# Substitutions in a nanobody designed against a DUF7064 domain

Target, a DUF7064 domain-containing protein from Gammaproteobacteria: MGDQSWDIDGHGWRDHSWGPRYWTNIYYYRLFVANFGDDRGLMMLKRIDREGNTHRRGVLMVDNQYEQIVDMDVFTEWDDKKEPVSVQLGIRTENRKVRINGTILTVAPLRNHREINGETLECRIVEAFTEWTWDDGRPGIGITEYIEFLEDGEPVGYPL

Starting nanobody: QVKLQESGGGLVQPGGSLRLSCASSVPLEVFLAMGWYRQAPGKQRELVAGIDLFEDTNYADSVKGRFTISRDDAKNTVFLQMNSLTTEDTAVYYCNALQIFGLRSVEYWGQGTQVTVSS

A model of the two together, with the target as the first chain:
């Protein structure tokens, strides 16, 4: 049972037991994961919970050293179906400010139903391969994930 | 590089308590989720408790109300407080963390710590 890793093919890594058990208090949610070769990386999340509180967490890796993200800006470009097509990330750590851009290579979103406080609600899940670019031009690869409930057929996190 | 180090296991009488610790060599924010698994002889490894980056928790039914998982980001450490132990809690307990890296998910495991509950 040692170290386990899988290449992401868009569908397989979600079969691990961690994901669905931890989504119970989400109104909408944004996940951004990027690696730029072996020595730079990004993981950052923005969650609005069902009480309306914003939670922001993230880490930047530069020269194989982790830096906690102290401020983040997420600017999403949306298509006419209100699905994300690109994103600009503004990231600040104690040491630096970095802009990172993503081109979101979306397949059709998944629709799912969740029971919250006895009510069945519909949510939309976008999980997409993403081509990333660090502001110095260095390319990266990773994932974006946009999860939100629908109200009157509309994503609650649009346009944020 | 990433290392998870468990401590706090040992021998305890039924009804007793233990607190397990899992120290991480990196900030806990690197991981989407962390948790504790256990494996008794001849049985499959099973999830005991999990905690995610937003501090939402999940517990196996057999430990609800007796075990509490928590995290201390300043100390890069996850804890499992185990109360009201029974002989059925005897197992090797493993710390686990999930990281998403590029296009891959990676699980990290500690070496395990033995918990033995016996009269």
């Amino acid at each position: 049972m040692g170290d386990q890793s899988w290449d992401i093919d868009g569908h397989g890594w979600r079969d691990h037991s961690w994901g669905p058990r931890y989504w119970t208090n989400i109104y909408y949610y944004r996940l951004f994961v990027a690696n730029f070769g072996d020595d730079r990386g990004l993981m950052m999340l923005k969650r609005i919970d069902r009480e309306g509180n914003t939670h922001r967490r993230g880490v930047l890796m530069v020269d194989n050293q982790y830096e906690q993200i102290v401020d983040m800006d997420v600017f999403t470009e949306w298509d006419d179906k209100k699905e994300p097509v690109s994103v600009q990330l503004g990231i600040r750590t104690e040491n630096r400010k970095v802009r990172i851009n993503g081109t979101i290579l979306t397949v059709a979103p998944l629709r799912n139903h969740r029971e919250i406080n006895g009510e069945t609600l519909e949510c939309r899940i976008v999980e997409a391969f993403t081509e990333w670019t660090w502001d110095d031009g260095r390319p990266g690869i990773g994932i974006t994930e946009y999860i939100e409930f629908l109200e009157d057929g509309e994503p609650v996190g649009y346009p944020l | 590089q990433v290392k998870l180090q468990e401590s706090g296991g040992g021998l305890v009488q039924p009804g007793g308590s233990l607190r397990l610790s899992c120290a991480s060599s990196v900030p806990l924010e690197v991981f989407l989720a962390m948790g504790w698994y256990r494996q008794a002889p001849g049985k499959q490894r099973e999830l005991v408790a999990g905690i995610d980056l937003f501090e939402d928790t999940n517990y196996a039914d057999s430990v609800k109300g007796r075990f509490t998982i928590s995290r201390d980001d300043a100390k890069n450490t996850v804890f499992l407080q185990m109360n009201s132990l029974t002989t059925e809690d005897t197992a090797v307990y493993y710390c686990n963390a999930l990281q998403i890296f590029g296009l891959r998910s990676v699980e990290y495991w500690g070496q395990g710590t033995q918990v033995t509950v016996s009269s």

The site consists largely of target β-strands. The nanobody's CDR3 pairs its backbone with target Gln4, Trp6 and Ile8, and reaches Trp13, Val33, Asn35 and Phe129. CDR2 lies against target Leu45 and Arg47, while CDR1 meets target Val59, Tyr66 and Trp18. Residues are numbered sequentially along each chain, rather than by an antibody scheme. All structures and outcomes are computed, not measured, so each ranking is a prediction about binding.

Design 1. F54L and E55D change neighbouring CDR2 residues. Phe54 rests on target Leu45, Arg47 and His55, and Glu55 only grazes target Arg57. The design ranks higher than the start and becomes the running best. Leu54 keeps the Leu45 and Arg47 contacts, Asp55 forms a salt bridge with Arg57, and binder Glu29 also meets that arginine. The shorter side chains may fit more closely, but their contributions cannot be separated.

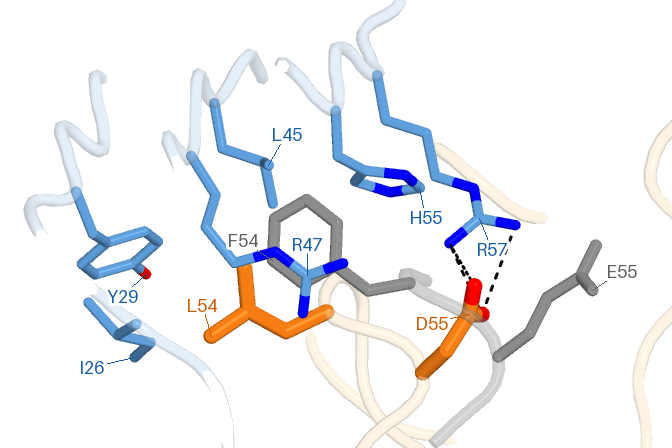
F54L and E55D near target Leu45, Arg47, His55 and Arg57, with old side chains gray, new ones orange and target residues blue. These views use one predicted model apiece and draw its polar contacts as dashes; only those that persist from model to model count as bonds in the text.

Design 2. L54R puts a positive charge in place of the leucine touching target Leu45 and Arg47. The ranking is about the same, and the running best stands. Arg54 keeps both contacts and hydrogen-bonds to target Tyr29 and, through its backbone, Arg47. The cost of approaching another arginine may offset these bonds.

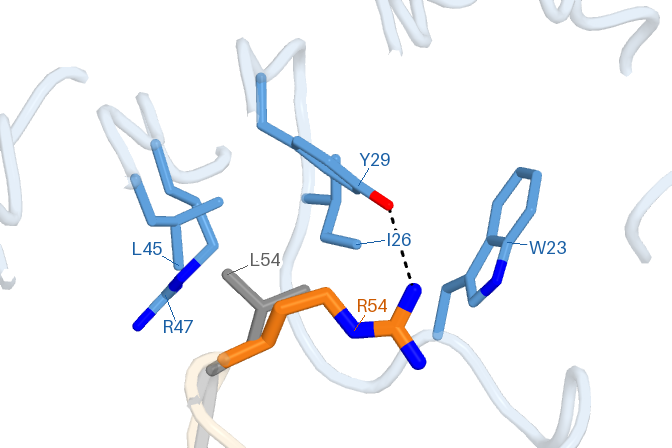
L54R with target Tyr29, Leu45 and Arg47.

Design 3. L32Y alters a CDR1 leucine that contacts target Trp13 and Met43. This design ranks level with the running best and is not kept. Tyr32 stays on Trp13 but exchanges Met43 for a hydrogen bond to target Arg21, while binder Gly102 loses its bond to target Asn35. The gains and losses appear to cancel.

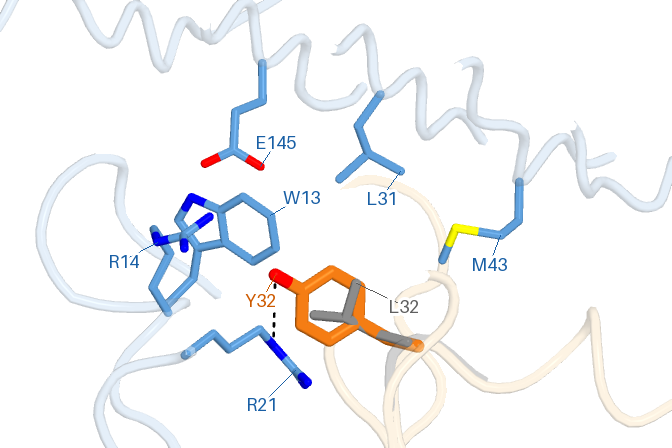
L32Y with target Trp13, Arg21 and Met43.

Design 4. L53F enlarges a CDR2 residue that sits against target Met43, Leu45 and Arg57, with a backbone hydrogen bond to the last. No real change in rank follows, so Leu53 stays. Phe53 preserves these interactions and reaches target Gly58 and Val59, but binder Glu29 and Asp55 both leave Arg57. The ring seems to gain surface at its neighbours' expense.

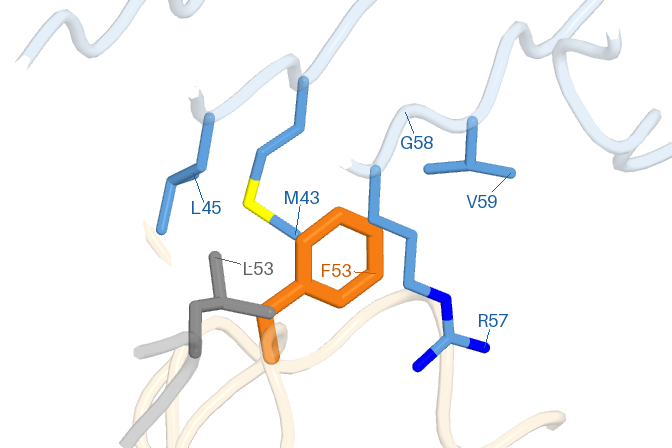
L53F with target Met43, Leu45, Arg57, Gly58 and Val59.

Design 5. S105H replaces a CDR3 serine that lies against target Trp6 and shares a backbone hydrogen bond with it. The design ranks lower and is dropped. His105 finds no stable partner, and binder Phe101 and Gly102 lose hold of target Asn35. Disrupted pairing between CDR3 and the target strand is the likely cause.

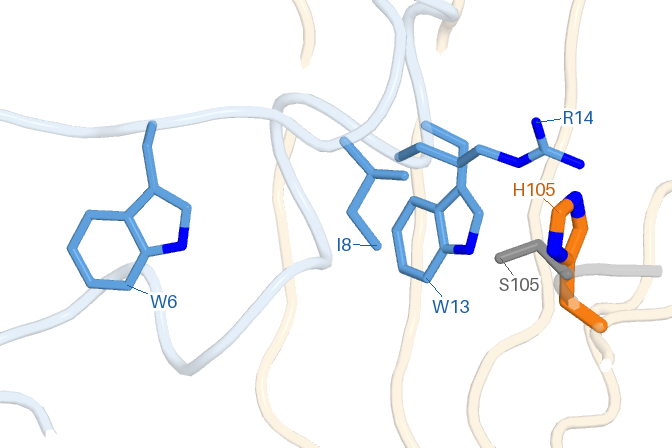
S105H with target Trp6, Ile8 and Trp13.

Design 6. G50D adds a side chain at a CDR2 position with no regular target contact, and Y108F removes the hydroxyl from a CDR3 tyrosine touching target Asp3. The pair ranks lower than the running best and is discarded. Asp50 makes a salt bridge with target Arg21 and a hydrogen bond to Tyr22, but Phe108 loses Asp3 and the nanobody shifts on the target. Either substitution could be responsible.

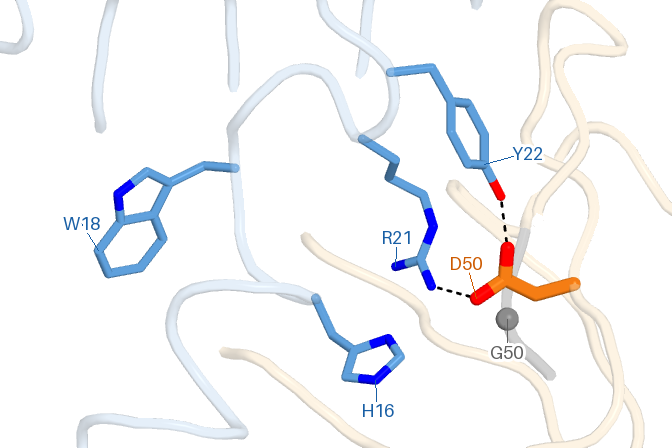
G50D with target Trp18, Arg21 and Tyr22.

Design 7. F101M and S105G both fall in CDR3, where Phe101 contacts target Asn35 and Ser105 pairs with target Trp6. The rank is essentially unchanged, and neither is retained. Met101 only brushes Asn35, while Gly105 keeps the backbone bond and binder Arg104 gains a salt bridge with target Asp7. Intact strand pairing may explain why this design fares better than design 5.

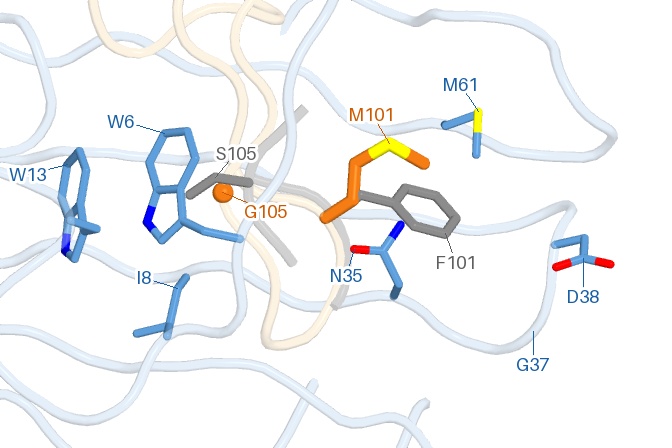
S105G and F101M with target Trp6, Ile8, Trp13 and Asn35.

Design 8. E29L removes a CDR1 charge that contacts target Arg57 and Val59 and hydrogen-bonds to Gln68. It ranks alongside the running best, which stays in place. Leu29 rests on target Val59 and Gln68. Binder Asp55 loses its salt bridge, and binder Val26 and Pro27 leave target Tyr66. New packing by binder Leu32 and Leu54 may compensate.

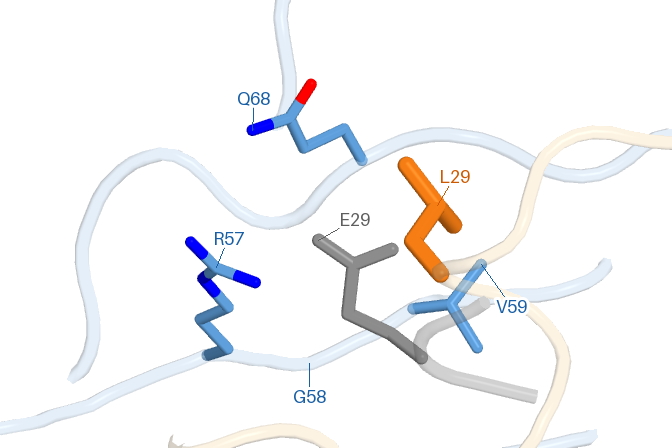
E29L with target Arg57, Val59 and Gln68.

Design 9. P27N replaces the CDR1 proline on target Tyr66, and D55S removes the acid paired with target Arg57. Again the rank hardly moves, and the running best is unchanged. Neither new residue holds a target contact, although binder Leu54 now reaches Arg57. The salt bridge therefore looks dispensable, which cautions against crediting it alone for design 1.

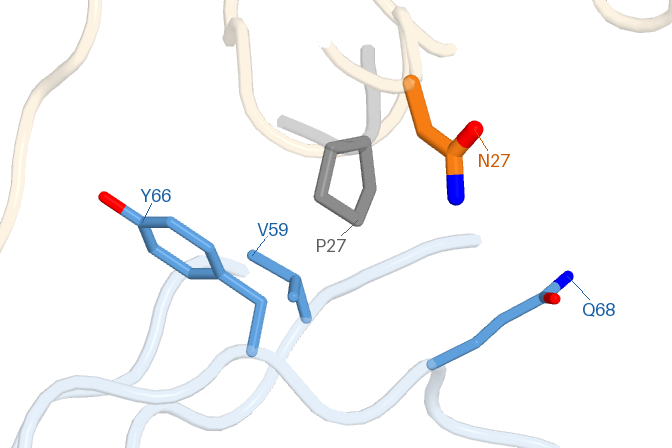
P27N with target Val59, Tyr66 and Gln68.

Design 10. D56N neutralises a CDR2 residue beside target Tyr22, and Y108E replaces the tyrosine on target Asp3. The result ranks lower and is set aside. Asn56 still touches Tyr22, but Glu108 has no lasting contact and the binding position shifts. Glutamate may be repelled by Asp3. Designs 6 and 10 both implicate Tyr108, though neither isolates it.

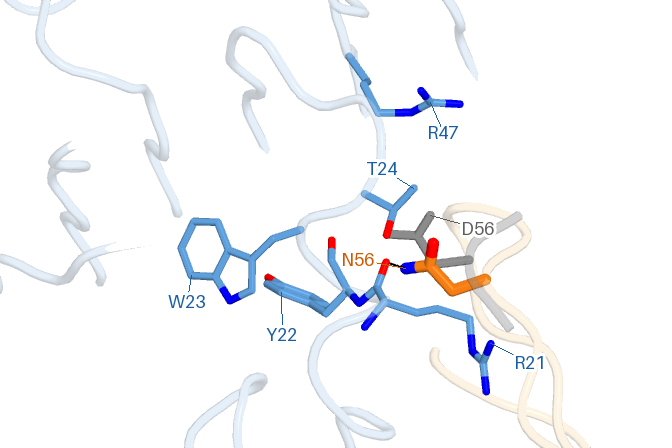
D56N with target Arg21, Tyr22 and Arg47.

Design 11. V30F places an aromatic ring where a CDR1 valine meets target Tyr66. It ranks lower, so Val30 remains. Phe30 contacts target Val59 and Tyr66, but binder Val26 and Pro27 lose Tyr66 and binder Glu29 loses target Arg57. The ring may crowd the loop, although design 8 tolerates similar losses.

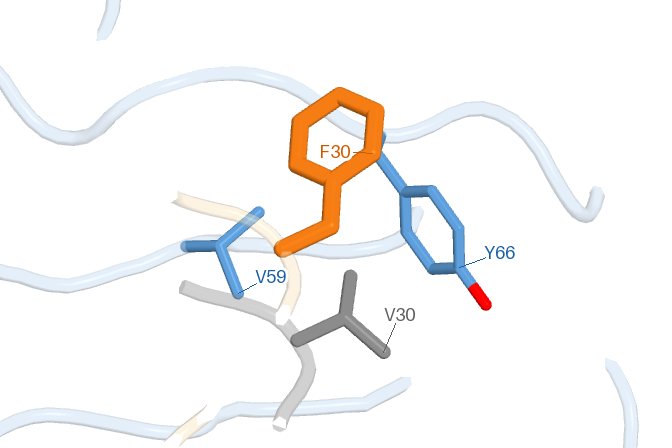
V30F with target Val59 and Tyr66.

Design 12. E29R reverses the charge of the glutamate beside target Arg57, Val59 and Gln68. The design ranks about equal to the running best and is not adopted. Arg29 touches Gln68 and the like-charged Arg57, and binder Asp73, in the framework, loses its salt bridge to that arginine. With design 8, this suggests that charge at position 29 matters little.

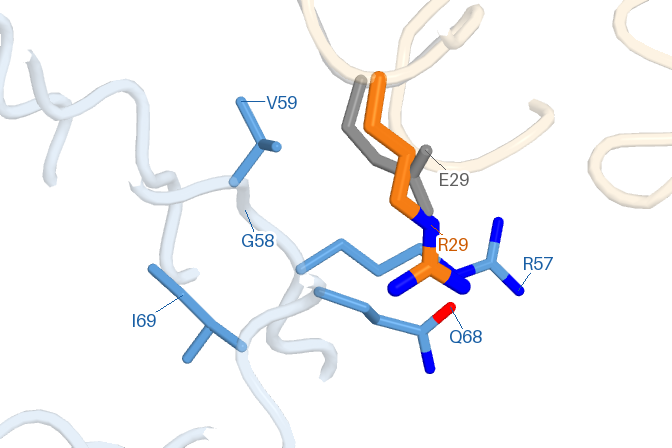
E29R with target Arg57, Val59 and Gln68.

Design 13. L103I changes the branching of a CDR3 residue that contacts target Phe129, Ile141 and Gly142 and pairs its backbone with target Ile8. It ranks higher and becomes the running best, joining Leu54 and Asp55. Ile103 has the same partners, and the only addition is a hydrogen bond from binder Tyr37 to target Ser17. The contacts explain little, but β-branched residues favor an extended backbone, so isoleucine may steady the strand pairing.

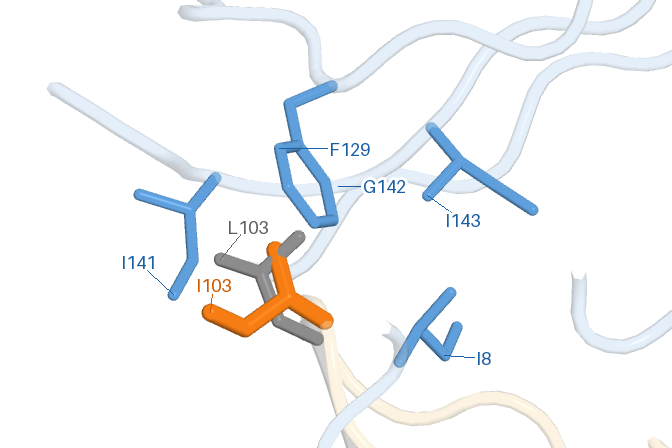
L103I with target Ile8, Phe129, Ile141 and Gly142.

Design 14. V106S makes a CDR3 residue polar where it lies against target Ser5. The design ranks lower than the new running best and is dropped. Ser106 hydrogen-bonds to Ser5, but binder Ile100 loses target Ile143 and binder Gly102 loses its bond to target Asn35. Valine's packing and strand preference are probably worth more than the new bond.

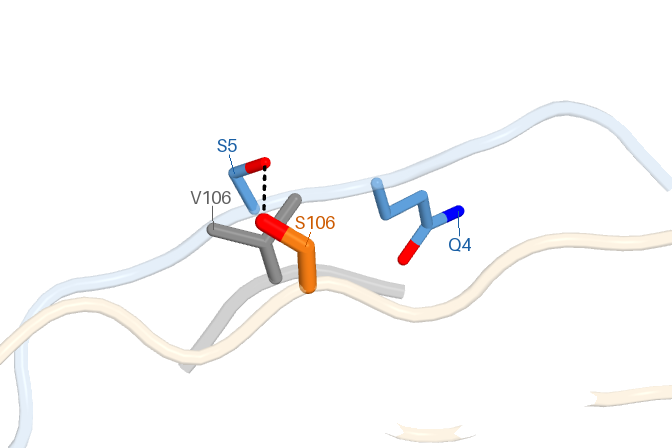
V106S with target Gln4 and Ser5.

Design 15. V30T swaps a methyl for a hydroxyl on the valine touching target Tyr66. This ranks far lower and is not carried forward. Thr30 still meets Tyr66, but binder Val26 and Pro27 withdraw from it, and Pro27 also leaves target Val59. Because threonine is close to valine in shape, polarity in a hydrophobic patch is the likely problem. With design 11, this points to a need for a compact nonpolar residue.

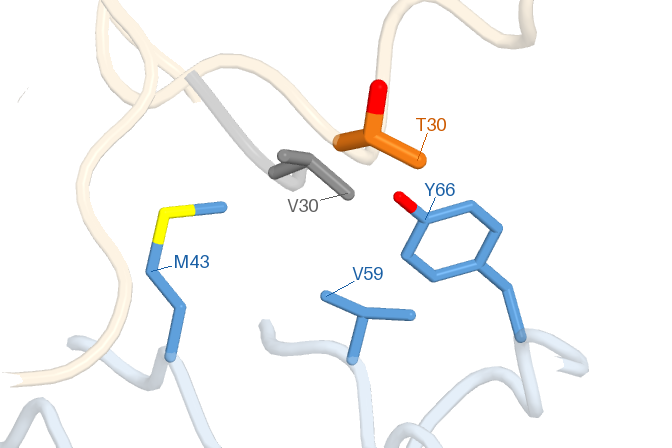
V30T with target Met43, Val59 and Tyr66.

Design 16. V26L lengthens a CDR1 residue on target Tyr66, and L53K puts a charge at the CDR2 position facing target Met43, Leu45 and Arg57. The combination ranks lower and is discarded. Leu26 keeps Tyr66, while Lys53 leaves Met43 and hydrogen-bonds to target Tyr29 and the Trp18 backbone. The nanobody shifts, and its Ala33 and Tyr37 lose Trp18. A charge on this largely nonpolar surface is the more plausible cause, but it is not tested alone.

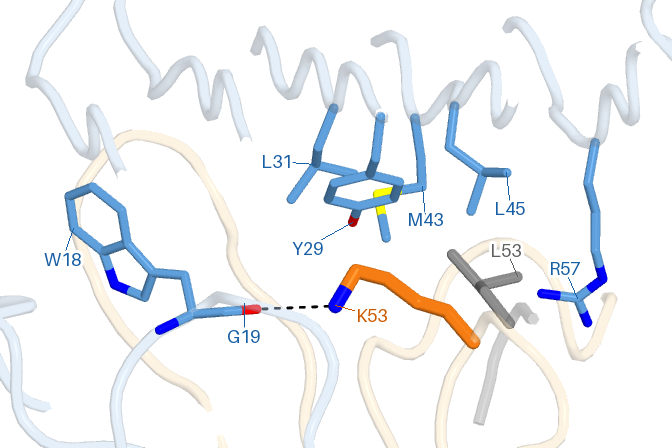
L53K with target Trp18, Tyr29, Leu31, Met43 and Leu45.

Design 17. A33Y greatly enlarges the CDR1 residue next to target Trp18. The rank stays much the same, and Ala33 is retained. Tyr33 makes no persistent target contact, and binder Leu98 loses target His16. The alanine's contact with Trp18 apparently contributes little.

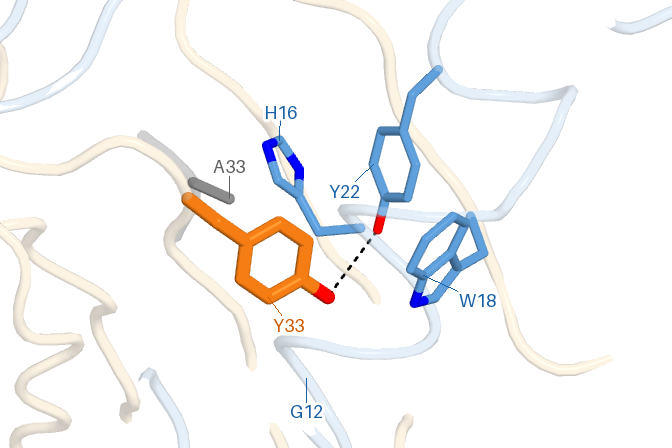
A33Y with target His16, Trp18 and Tyr22.

Design 18. S105Y puts a large aromatic residue in place of the CDR3 serine paired with target Trp6. The design ranks higher and becomes the running best. Tyr105 preserves the backbone bond, packs against target Trp6, Ile8 and Trp13, and hydrogen-bonds to the Trp13 backbone. Binder Trp109 also gains a backbone bond to target Asp3. Tyrosine seems to fill a hydrophobic space that serine and glycine leave open, and unlike histidine it keeps the strands paired.

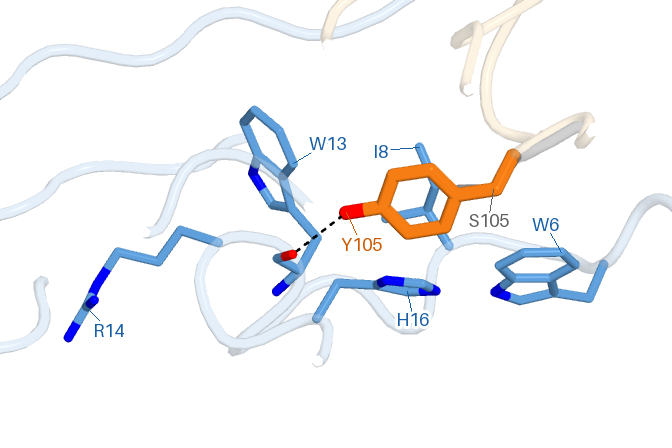
S105Y with target Trp6, Ile8 and Trp13.

Design 18 is the best overall, carrying F54L, E55D, L103I and S105Y. It ranks far higher than the start, and its interface is predicted with confidence.

Final nanobody: QVKLQESGGGLVQPGGSLRLSCASSVPLEVFLAMGWYRQAPGKQRELVAGIDLLDDTNYADSVKGRFTISRDDAKNTVFLQMNSLTTEDTAVYYCNALQIFGIRYVEYWGQGTQVTVSS

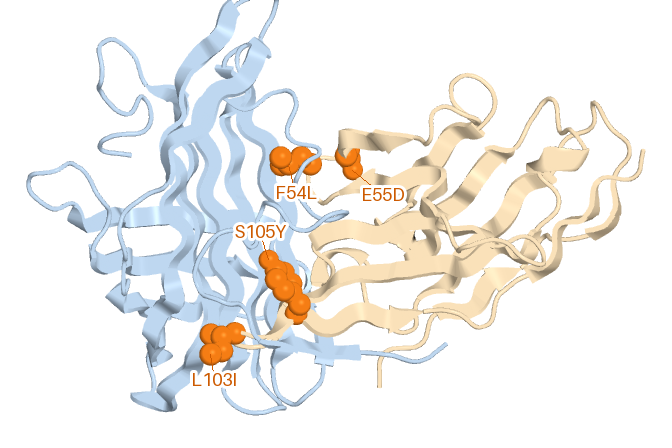
The final complex, with the target pale blue, the binder pale orange and the side chains that differ from the start as orange spheres.

The predictions favor a binder whose CDR3 runs along the target's N-terminal strand, with binder positions 103, 105 and 107 pairing their backbones with target Ile8, Trp6 and Gln4. Isoleucine is preferred to leucine at 103, against target Phe129, and valine to serine at 106. Position 105 does best with a tyrosine reaching target Trp6, Ile8 and Trp13, and poorly with histidine. Keeping binder Tyr108 beside target Asp3 looks prudent, although that evidence comes from paired substitutions.

In CDR1, the predictions favor a small hydrophobic residue at 30 against target Tyr66, where a bulky ring ranks lower and a hydroxyl far lower. In CDR2, leucine or phenylalanine suits position 53 against target Met43 and Leu45, and Leu54 with Asp55 is preferred to the starting pair. Binder positions 29, 32 and 33 accept the replacements tried without benefit. The changes to avoid are those that disturb the CDR3 pairing, make the hydrophobic contacts polar, or add a hydrogen bond or salt bridge while moving the nanobody off its existing contacts.